User: What is the target, and where does the binder sit on it?

Reply: The target is an IS3 family transposase from an unclassified Gilliamella, possibly just one domain. The site combines helical residues, including a hydrophobic patch and several basic side chains, with neighbouring loops.

User: The target sequence is: NHSVTITMSCAIVGLSRCAYYYKPKLQDDSVIILVLNAITERHLRWGFPKCFNRIRKLGYQWNRKRVYRVYCELK

The starting nanobody, numbered sequentially along its chain, is: DVQLVESGGGLVQPGGSLRLSCAASGRTSNAAGEGWFRQAPGKEREFVVAILWSGTTYDAVSLEGRFTISRDNAKNTVYLQINSLRPEDTAVYYCASLAAYDSPSGYVEFKPLYWGQGTLVTVSS

The two are predicted to dock like this:
Amino acid sequence: NHSVTITMSCAIVGLSRCAYYYKPKLQDDSVIILVLNAITERHLRWGFPKCFNRIRKLGYQWNRKRVYRVYCELK
Amino acid sequence: DVQLVESGGGLVQPGGSLRLSCAASGRTSNAAGEGWFRQAPGKEREFVVAILWSGTTYDAVSLEGRFTISRDNAKNTVYLQINSLRPEDTAVYYCASLAAYDSPSGYVEFKPLYWGQGTLVTVSS
Repeated sequence: NHSVTITMSCAIVGLSRCAYYYKPKLQDDSVIILVLNAITERHLRWGFPKCFNRIRKLGYQWNRKRVYRVYCELK
Repeated sequence: DVQLVESGGGLVQPGGSLRLSCAASGRTSNAAGEGWFRQAPGKEREFVVAILWSGTTYDAVSLEGRFTISRDNAKNTVYLQINSLRPEDTAVYYCASLAAYDSPSGYVEFKPLYWGQGTLVTVSS
């Protein structure tokens, strides 16, 4: 896993032309993947709502859309 | 990163009680909770007890319920209450931030993400 920093120049005076901005680090989905794989391996017939409910019962606070994206990528 | 600082260790007599504290600097989204492990001289680090952010607790059956975990969210601190101390409880006690996931056999397994530096508990015989 590595970070890629992309900087774009920011034209601050007058018209905005280019912006330097700090590109956020890639999100680390490794734990979500671990947890979802474990859930689906044990519950072959569960769809996303049941998997997400289990994730919440374990205590995770991940955004539902983020978990859904990872869920779909694993299919 | 999360920093975990244990305190409360020391020398106690058999049959006594001790409360350990674990102050956390923050909370990572990859953690489901916190837990306590211990390492006695010459032995591997072993699971003692965990508390998930859901409030569910897990404890090692071999410790016969003598170890109780609790959490104070306002202080971002987790506690380990140890009762009826025995000489074999002598160990370095570690707090850990934990990921949790279901094993194929239906148990919950824990993956430590961050460790504290440990606090020594010595039970004199």

How do they meet?

Reply: The structures and outcomes here are all computed predictions about the interface, not measurements. In the binder's CDR1, the S29 backbone hydrogen-bonds to target W62, while N30 and A32 rest against target V31 and Y60. In CDR2, L52 and W53 touch target L58 and G59, and S54 hydrogen-bonds to the target K57 backbone. In CDR3, Y101 lies on target L34, V35 and A38, D102 forms a salt bridge with target R54, and the A100 and P104 backbones hydrogen-bond to target Y60 and R42.

User: What does the binder change T28->D in CDR1 do?

Reply: It is predicted to impair binding severely. T28 has no steady target contact, yet with aspartate the complex cannot be placed reliably. The contacts offer no explanation.

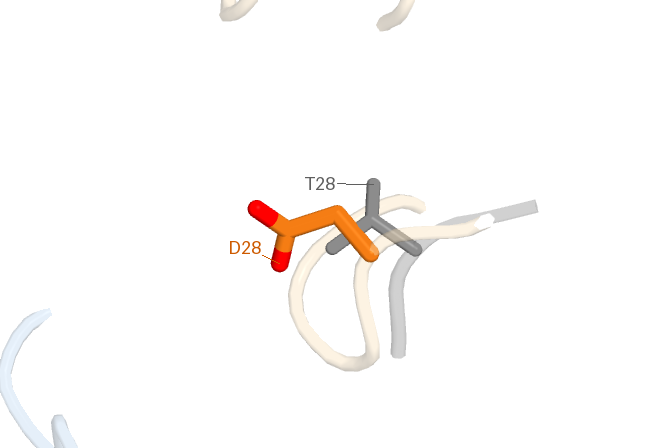
T28->D is overlaid on the parent's pose, with the old side chain gray, the new one orange and no target residue (blue in close-ups) near enough to draw. Dashes in these pictures mark polar contacts in a single prediction; a bond that most other predictions lack is treated as absent in the text.

User: How about S54->N in CDR2 with E109->S in CDR3?

Reply: This candidate is a better predicted binder and becomes the parent sequence. Asparagine keeps serine's hydrogen bond to the target K57 backbone, position 109 makes no lasting contact either way, and binder W53 leaves target G59. Neither change can be credited alone.

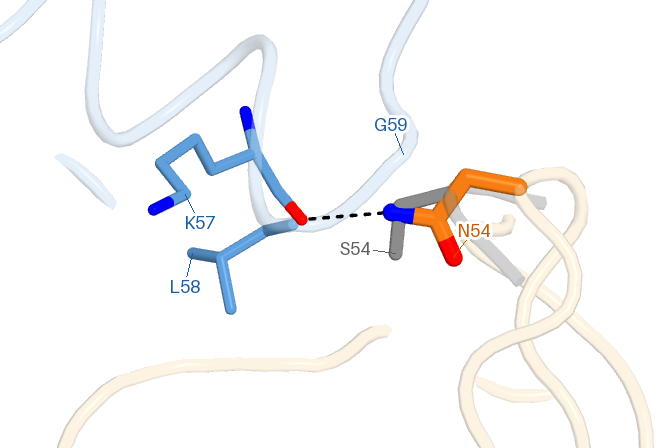
S54->N is shown beside target K57, L58 and G59.

User: And A99->G in CDR3?

Reply: It is predicted to bind much worse. Alanine grazes target V31 and Y60, and glycine only Y60. Binder A32 and W53 gain contact with target G59, but binder N30 loses a hydrogen bond to target D28 and Y101 slips off target A38. Removing the methyl group may loosen the loop that positions Y101.

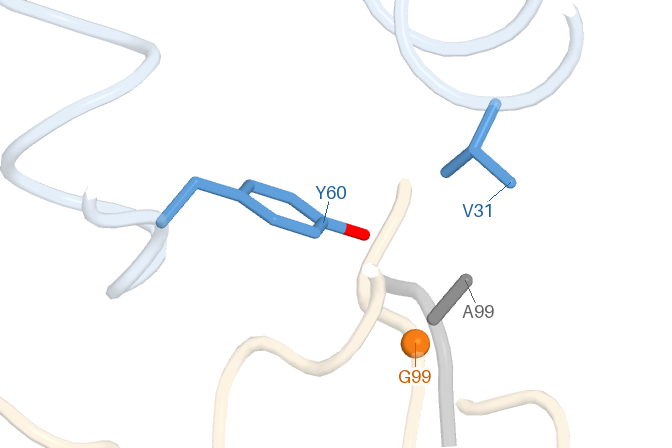
A99->G is shown with target V31 and Y60.

User: What about E34->D in CDR1?

Reply: It is predicted to be tolerated, leaving binding about the same, and is not carried forward. The side chain shortens but keeps its charge, and neither version engages the target steadily.

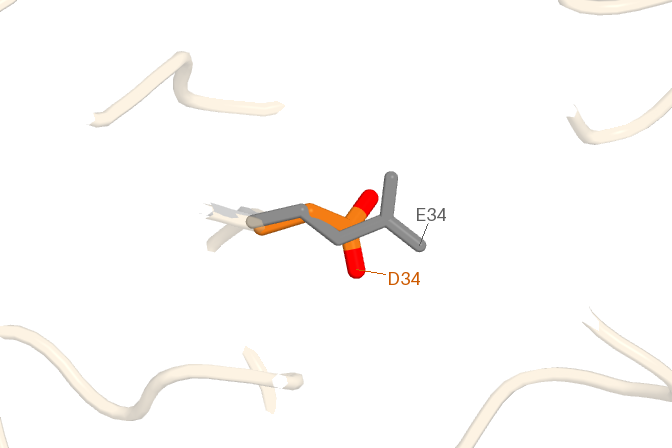
E34->D is shown, with no target residue in range.

User: What happens with G106->Y in CDR3?

Reply: The change is predicted to be very damaging. Glycine just brushes target R42, and tyrosine leaves no dependable pose. The ring may not fit, or the loop may need glycine's backbone freedom.

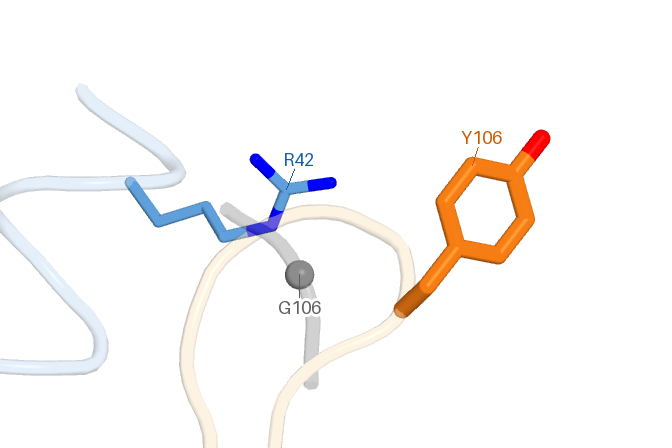
G106->Y is overlaid on the parent's pose near target R42.

User: And D102->V with P104->D, both in CDR3?

Reply: This is a far poorer predicted binder. The parent's D102 pairs with target R54 and its P104 backbone bonds to target R42, whereas the candidate finds no convincing placement. Valine cannot form a salt bridge, and losing proline may relax the loop, but their effects cannot be separated here.

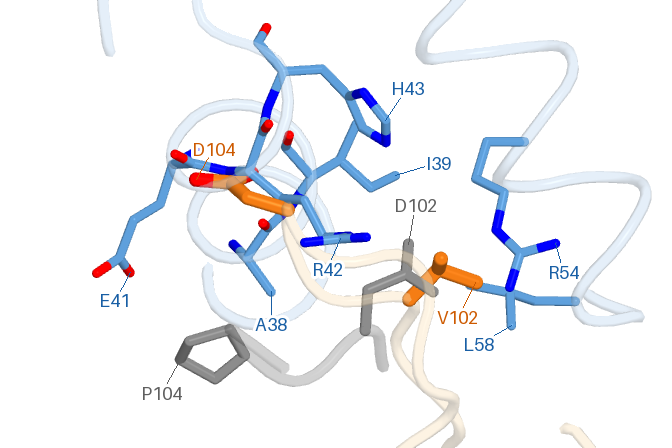
D102->V and P104->D are overlaid on the parent's pose, near target residues including R42 and R54.

User: How does T28->D fare on the current parent sequence?

Reply: It is predicted to bind worse. Neither threonine nor aspartate holds a target contact, but the binder's pose shifts. The effect seems indirect, perhaps through the shape or charge of CDR1.

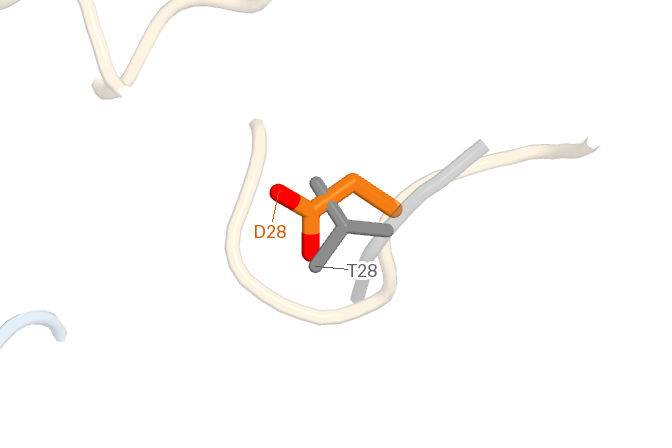
T28->D is shown, with no target residue nearby.

User: What about L98->V in CDR3?

Reply: That is predicted to improve binding, and the candidate becomes the parent sequence. Neither residue steadily touches the target, so contacts do not explain it. A smaller, beta-branched side chain might support the base of the loop better.

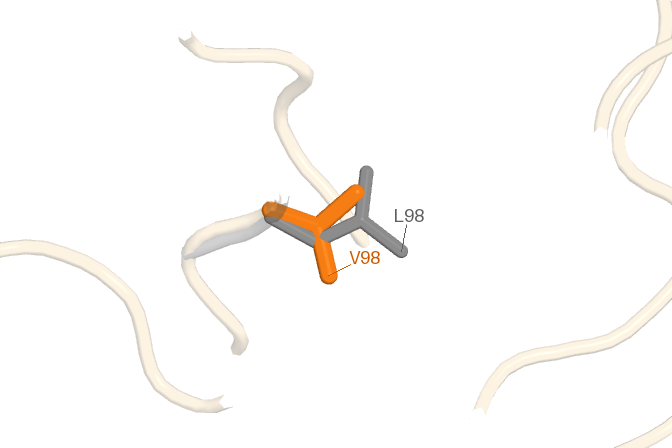
L98->V is shown, with no target residue close enough to draw.

User: And S29->P with N30->F in CDR1?

Reply: Together they are predicted to impair binding. Where asparagine rests on target V31, phenylalanine spreads across target D28, V31, I32, W62 and R66. Proline, however, loses the S29 backbone hydrogen bond to target W62. The wider contact does not make this pair a gain, though either change could be at fault.

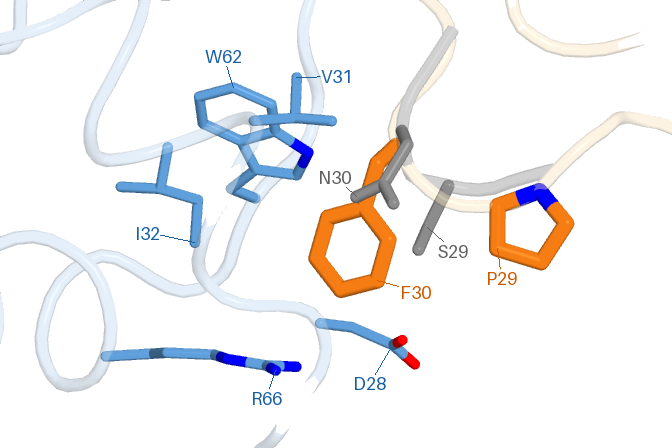
S29->P and N30->F are shown with target D28, V31, I32, W62 and R66.

User: What does L52->F in CDR2 do?

Reply: It gives a poorer predicted binder. Both side chains lie against target L58, so the ring gains no new partner. Leucine's smaller, flexible shape may fit that surface better.

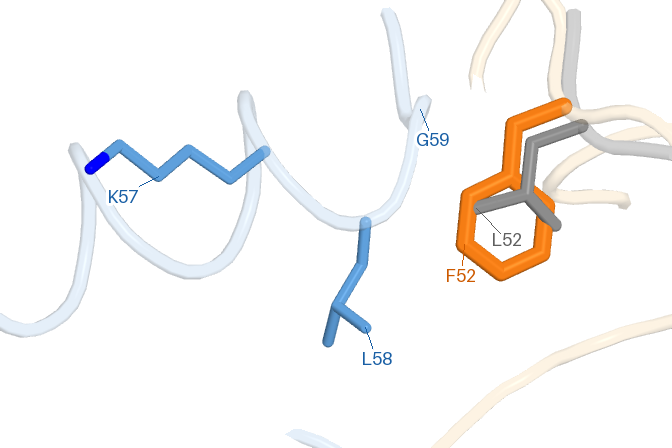
L52->F is shown beside target K57, L58 and G59.

User: How about A32->T in CDR1 with A99->R in CDR3?

Reply: The pair is predicted to be highly damaging. In the parent, A32 sits against target Y60 and A99 lightly touches target V31 and Y60. With both enlarged, no reliable pose emerges. Crowding around target Y60 is plausible, though neither change is isolated.

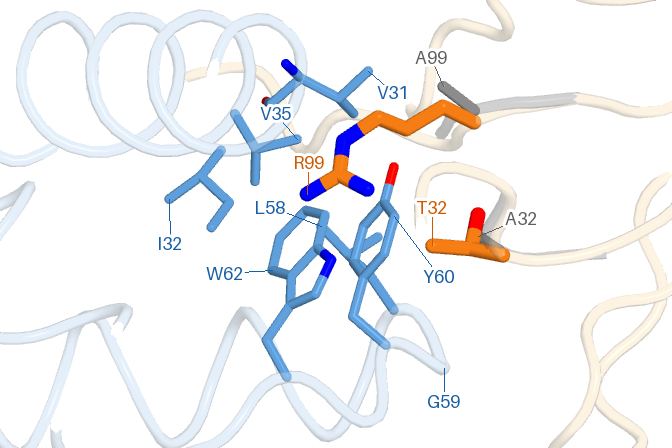
A32->T and A99->R are overlaid on the parent's pose, near target residues including V31 and Y60.

User: And A32->N in CDR1 with A100->V in CDR3?

Reply: This candidate is predicted to bind worse. Asparagine keeps alanine's contact with target Y60 and adds hydrogen bonds to it and to the target L58 backbone. Valine preserves the backbone bond to target Y60. Binder A99 settles against target Y60, and D102 gains packing and a salt bridge with target R42. But binder L52 and V108 leave target L58, and P104 loses its bond to target R42. The new polar contacts apparently fail to repay those losses.

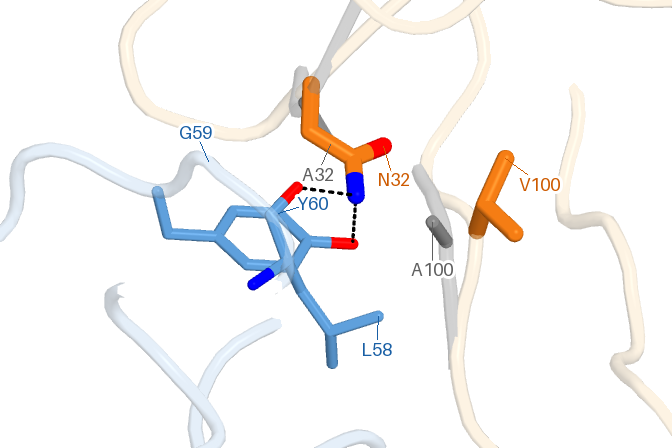
A32->N and A100->V are shown with target L58, G59 and Y60.

User: What about N30->I in CDR1?

Reply: It is predicted to impair binding. Both residues touch target V31, but isoleucine has no amide to offer nearby target D28. That may be why a polar residue suits this spot.

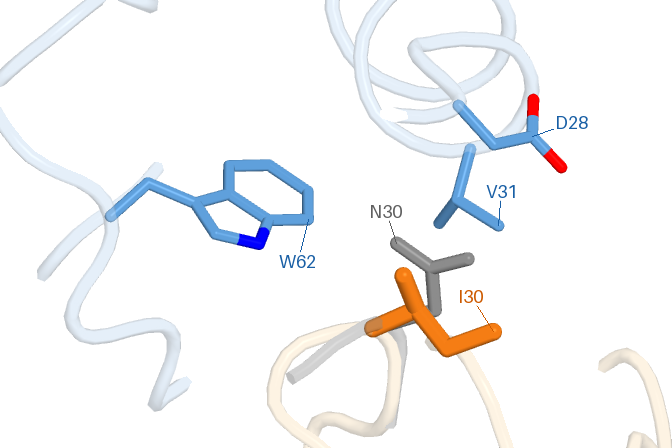
N30->I is shown with target D28, V31 and W62.

User: And Y107->S in CDR3?

Reply: It is predicted to be advantageous, making this candidate the parent sequence. Neither tyrosine nor serine has a steady target contact, and binder V108 loses its contact with target L58. The contacts leave the gain unexplained.

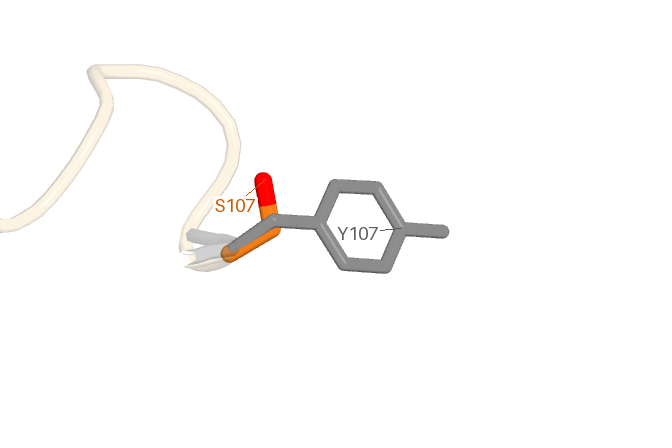
Y107->S is shown, with no target residue within reach.

User: What does Y101->F in CDR3 do?

Reply: The result is a poorer predicted binder. Phenylalanine keeps target L34 and V35 but loses A38, although binder V108 regains target L58. Tyrosine's hydroxyl may extend the ring's reach or help orient it along the helix.

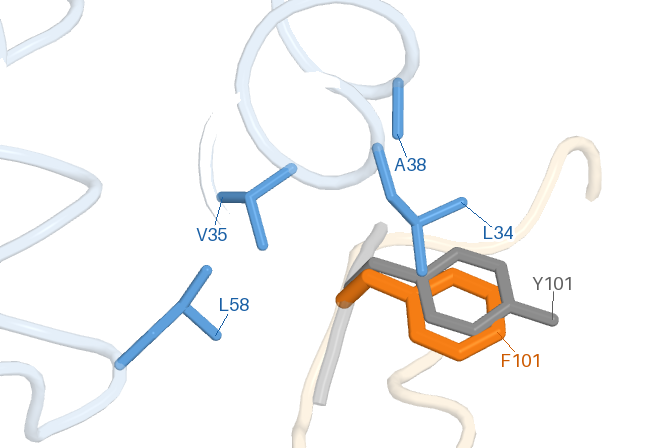
Y101->F is shown with target L34, V35, A38 and L58.

User: And D102->I in CDR3?

Reply: It is predicted to bind far worse. Isoleucine still touches target R54 but cannot pair with its charge. Binder Y101 also loses target L34, while V108 regains target L58. Together with the earlier valine candidate, this suggests that hydrophobic contact cannot replace the salt bridge.

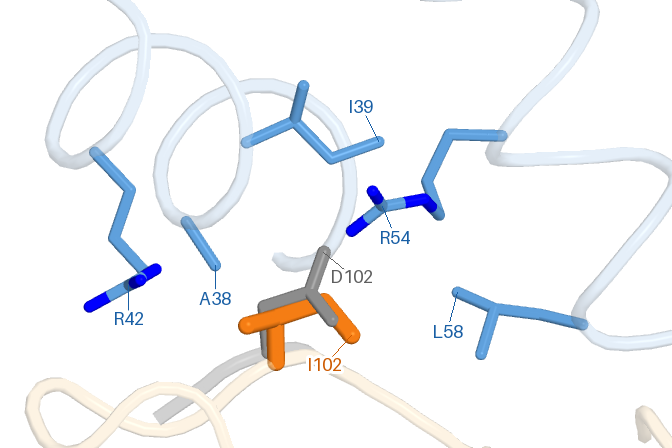
D102->I is shown with target A38, I39, R42, R54 and L58.

User: Which design comes out best overall?

Reply: The one carrying S54->N, E109->S, L98->V and Y107->S is predicted to bind far better than the start, with a confidently modelled interface.

Its sequence is: DVQLVESGGGLVQPGGSLRLSCAASGRTSNAAGEGWFRQAPGKEREFVVAILWNGTTYDAVSLEGRFTISRDNAKNTVYLQINSLRPEDTAVYYCASVAAYDSPSGSVSFKPLYWGQGTLVTVSS

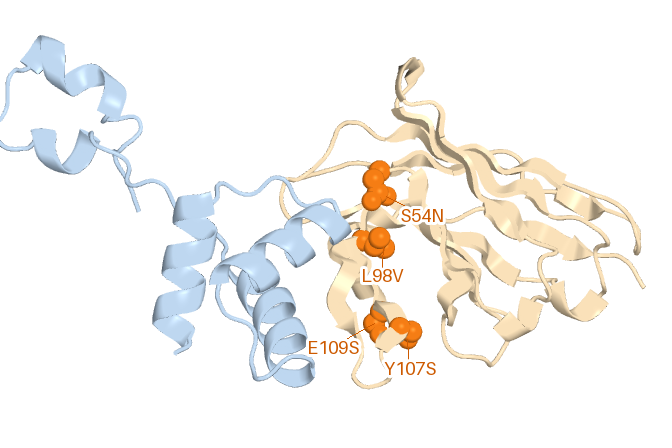
The final complex shows the target in pale blue and the binder in pale orange, with changed side chains as orange spheres.

User: What does this target want from a binder?

Reply: The predictions favor an acidic residue at binder position 102 facing target R54, and tyrosine at 101 across target L34, V35 and A38. Around target Y60, they favor alanines at 32, 99 and 100, with the last supplying a backbone hydrogen bond. Binder S29 bonds through its backbone to target W62, and polar N30 serves both target D28 and V31. In CDR2, leucine at 52 suits target L58, and asparagine at 54 bonds to the target K57 backbone.

Outside the direct contacts, the favored design has smaller side chains at binder positions 98, 107 and 109. The predictions argue against aspartate at 28, glycine at 99, hydrophobic replacements at 30 or 102, and aromatic rings at 52 or 106. Extra contacts alone are a poor guide, since candidates that add some while losing established ones are predicted to bind worse.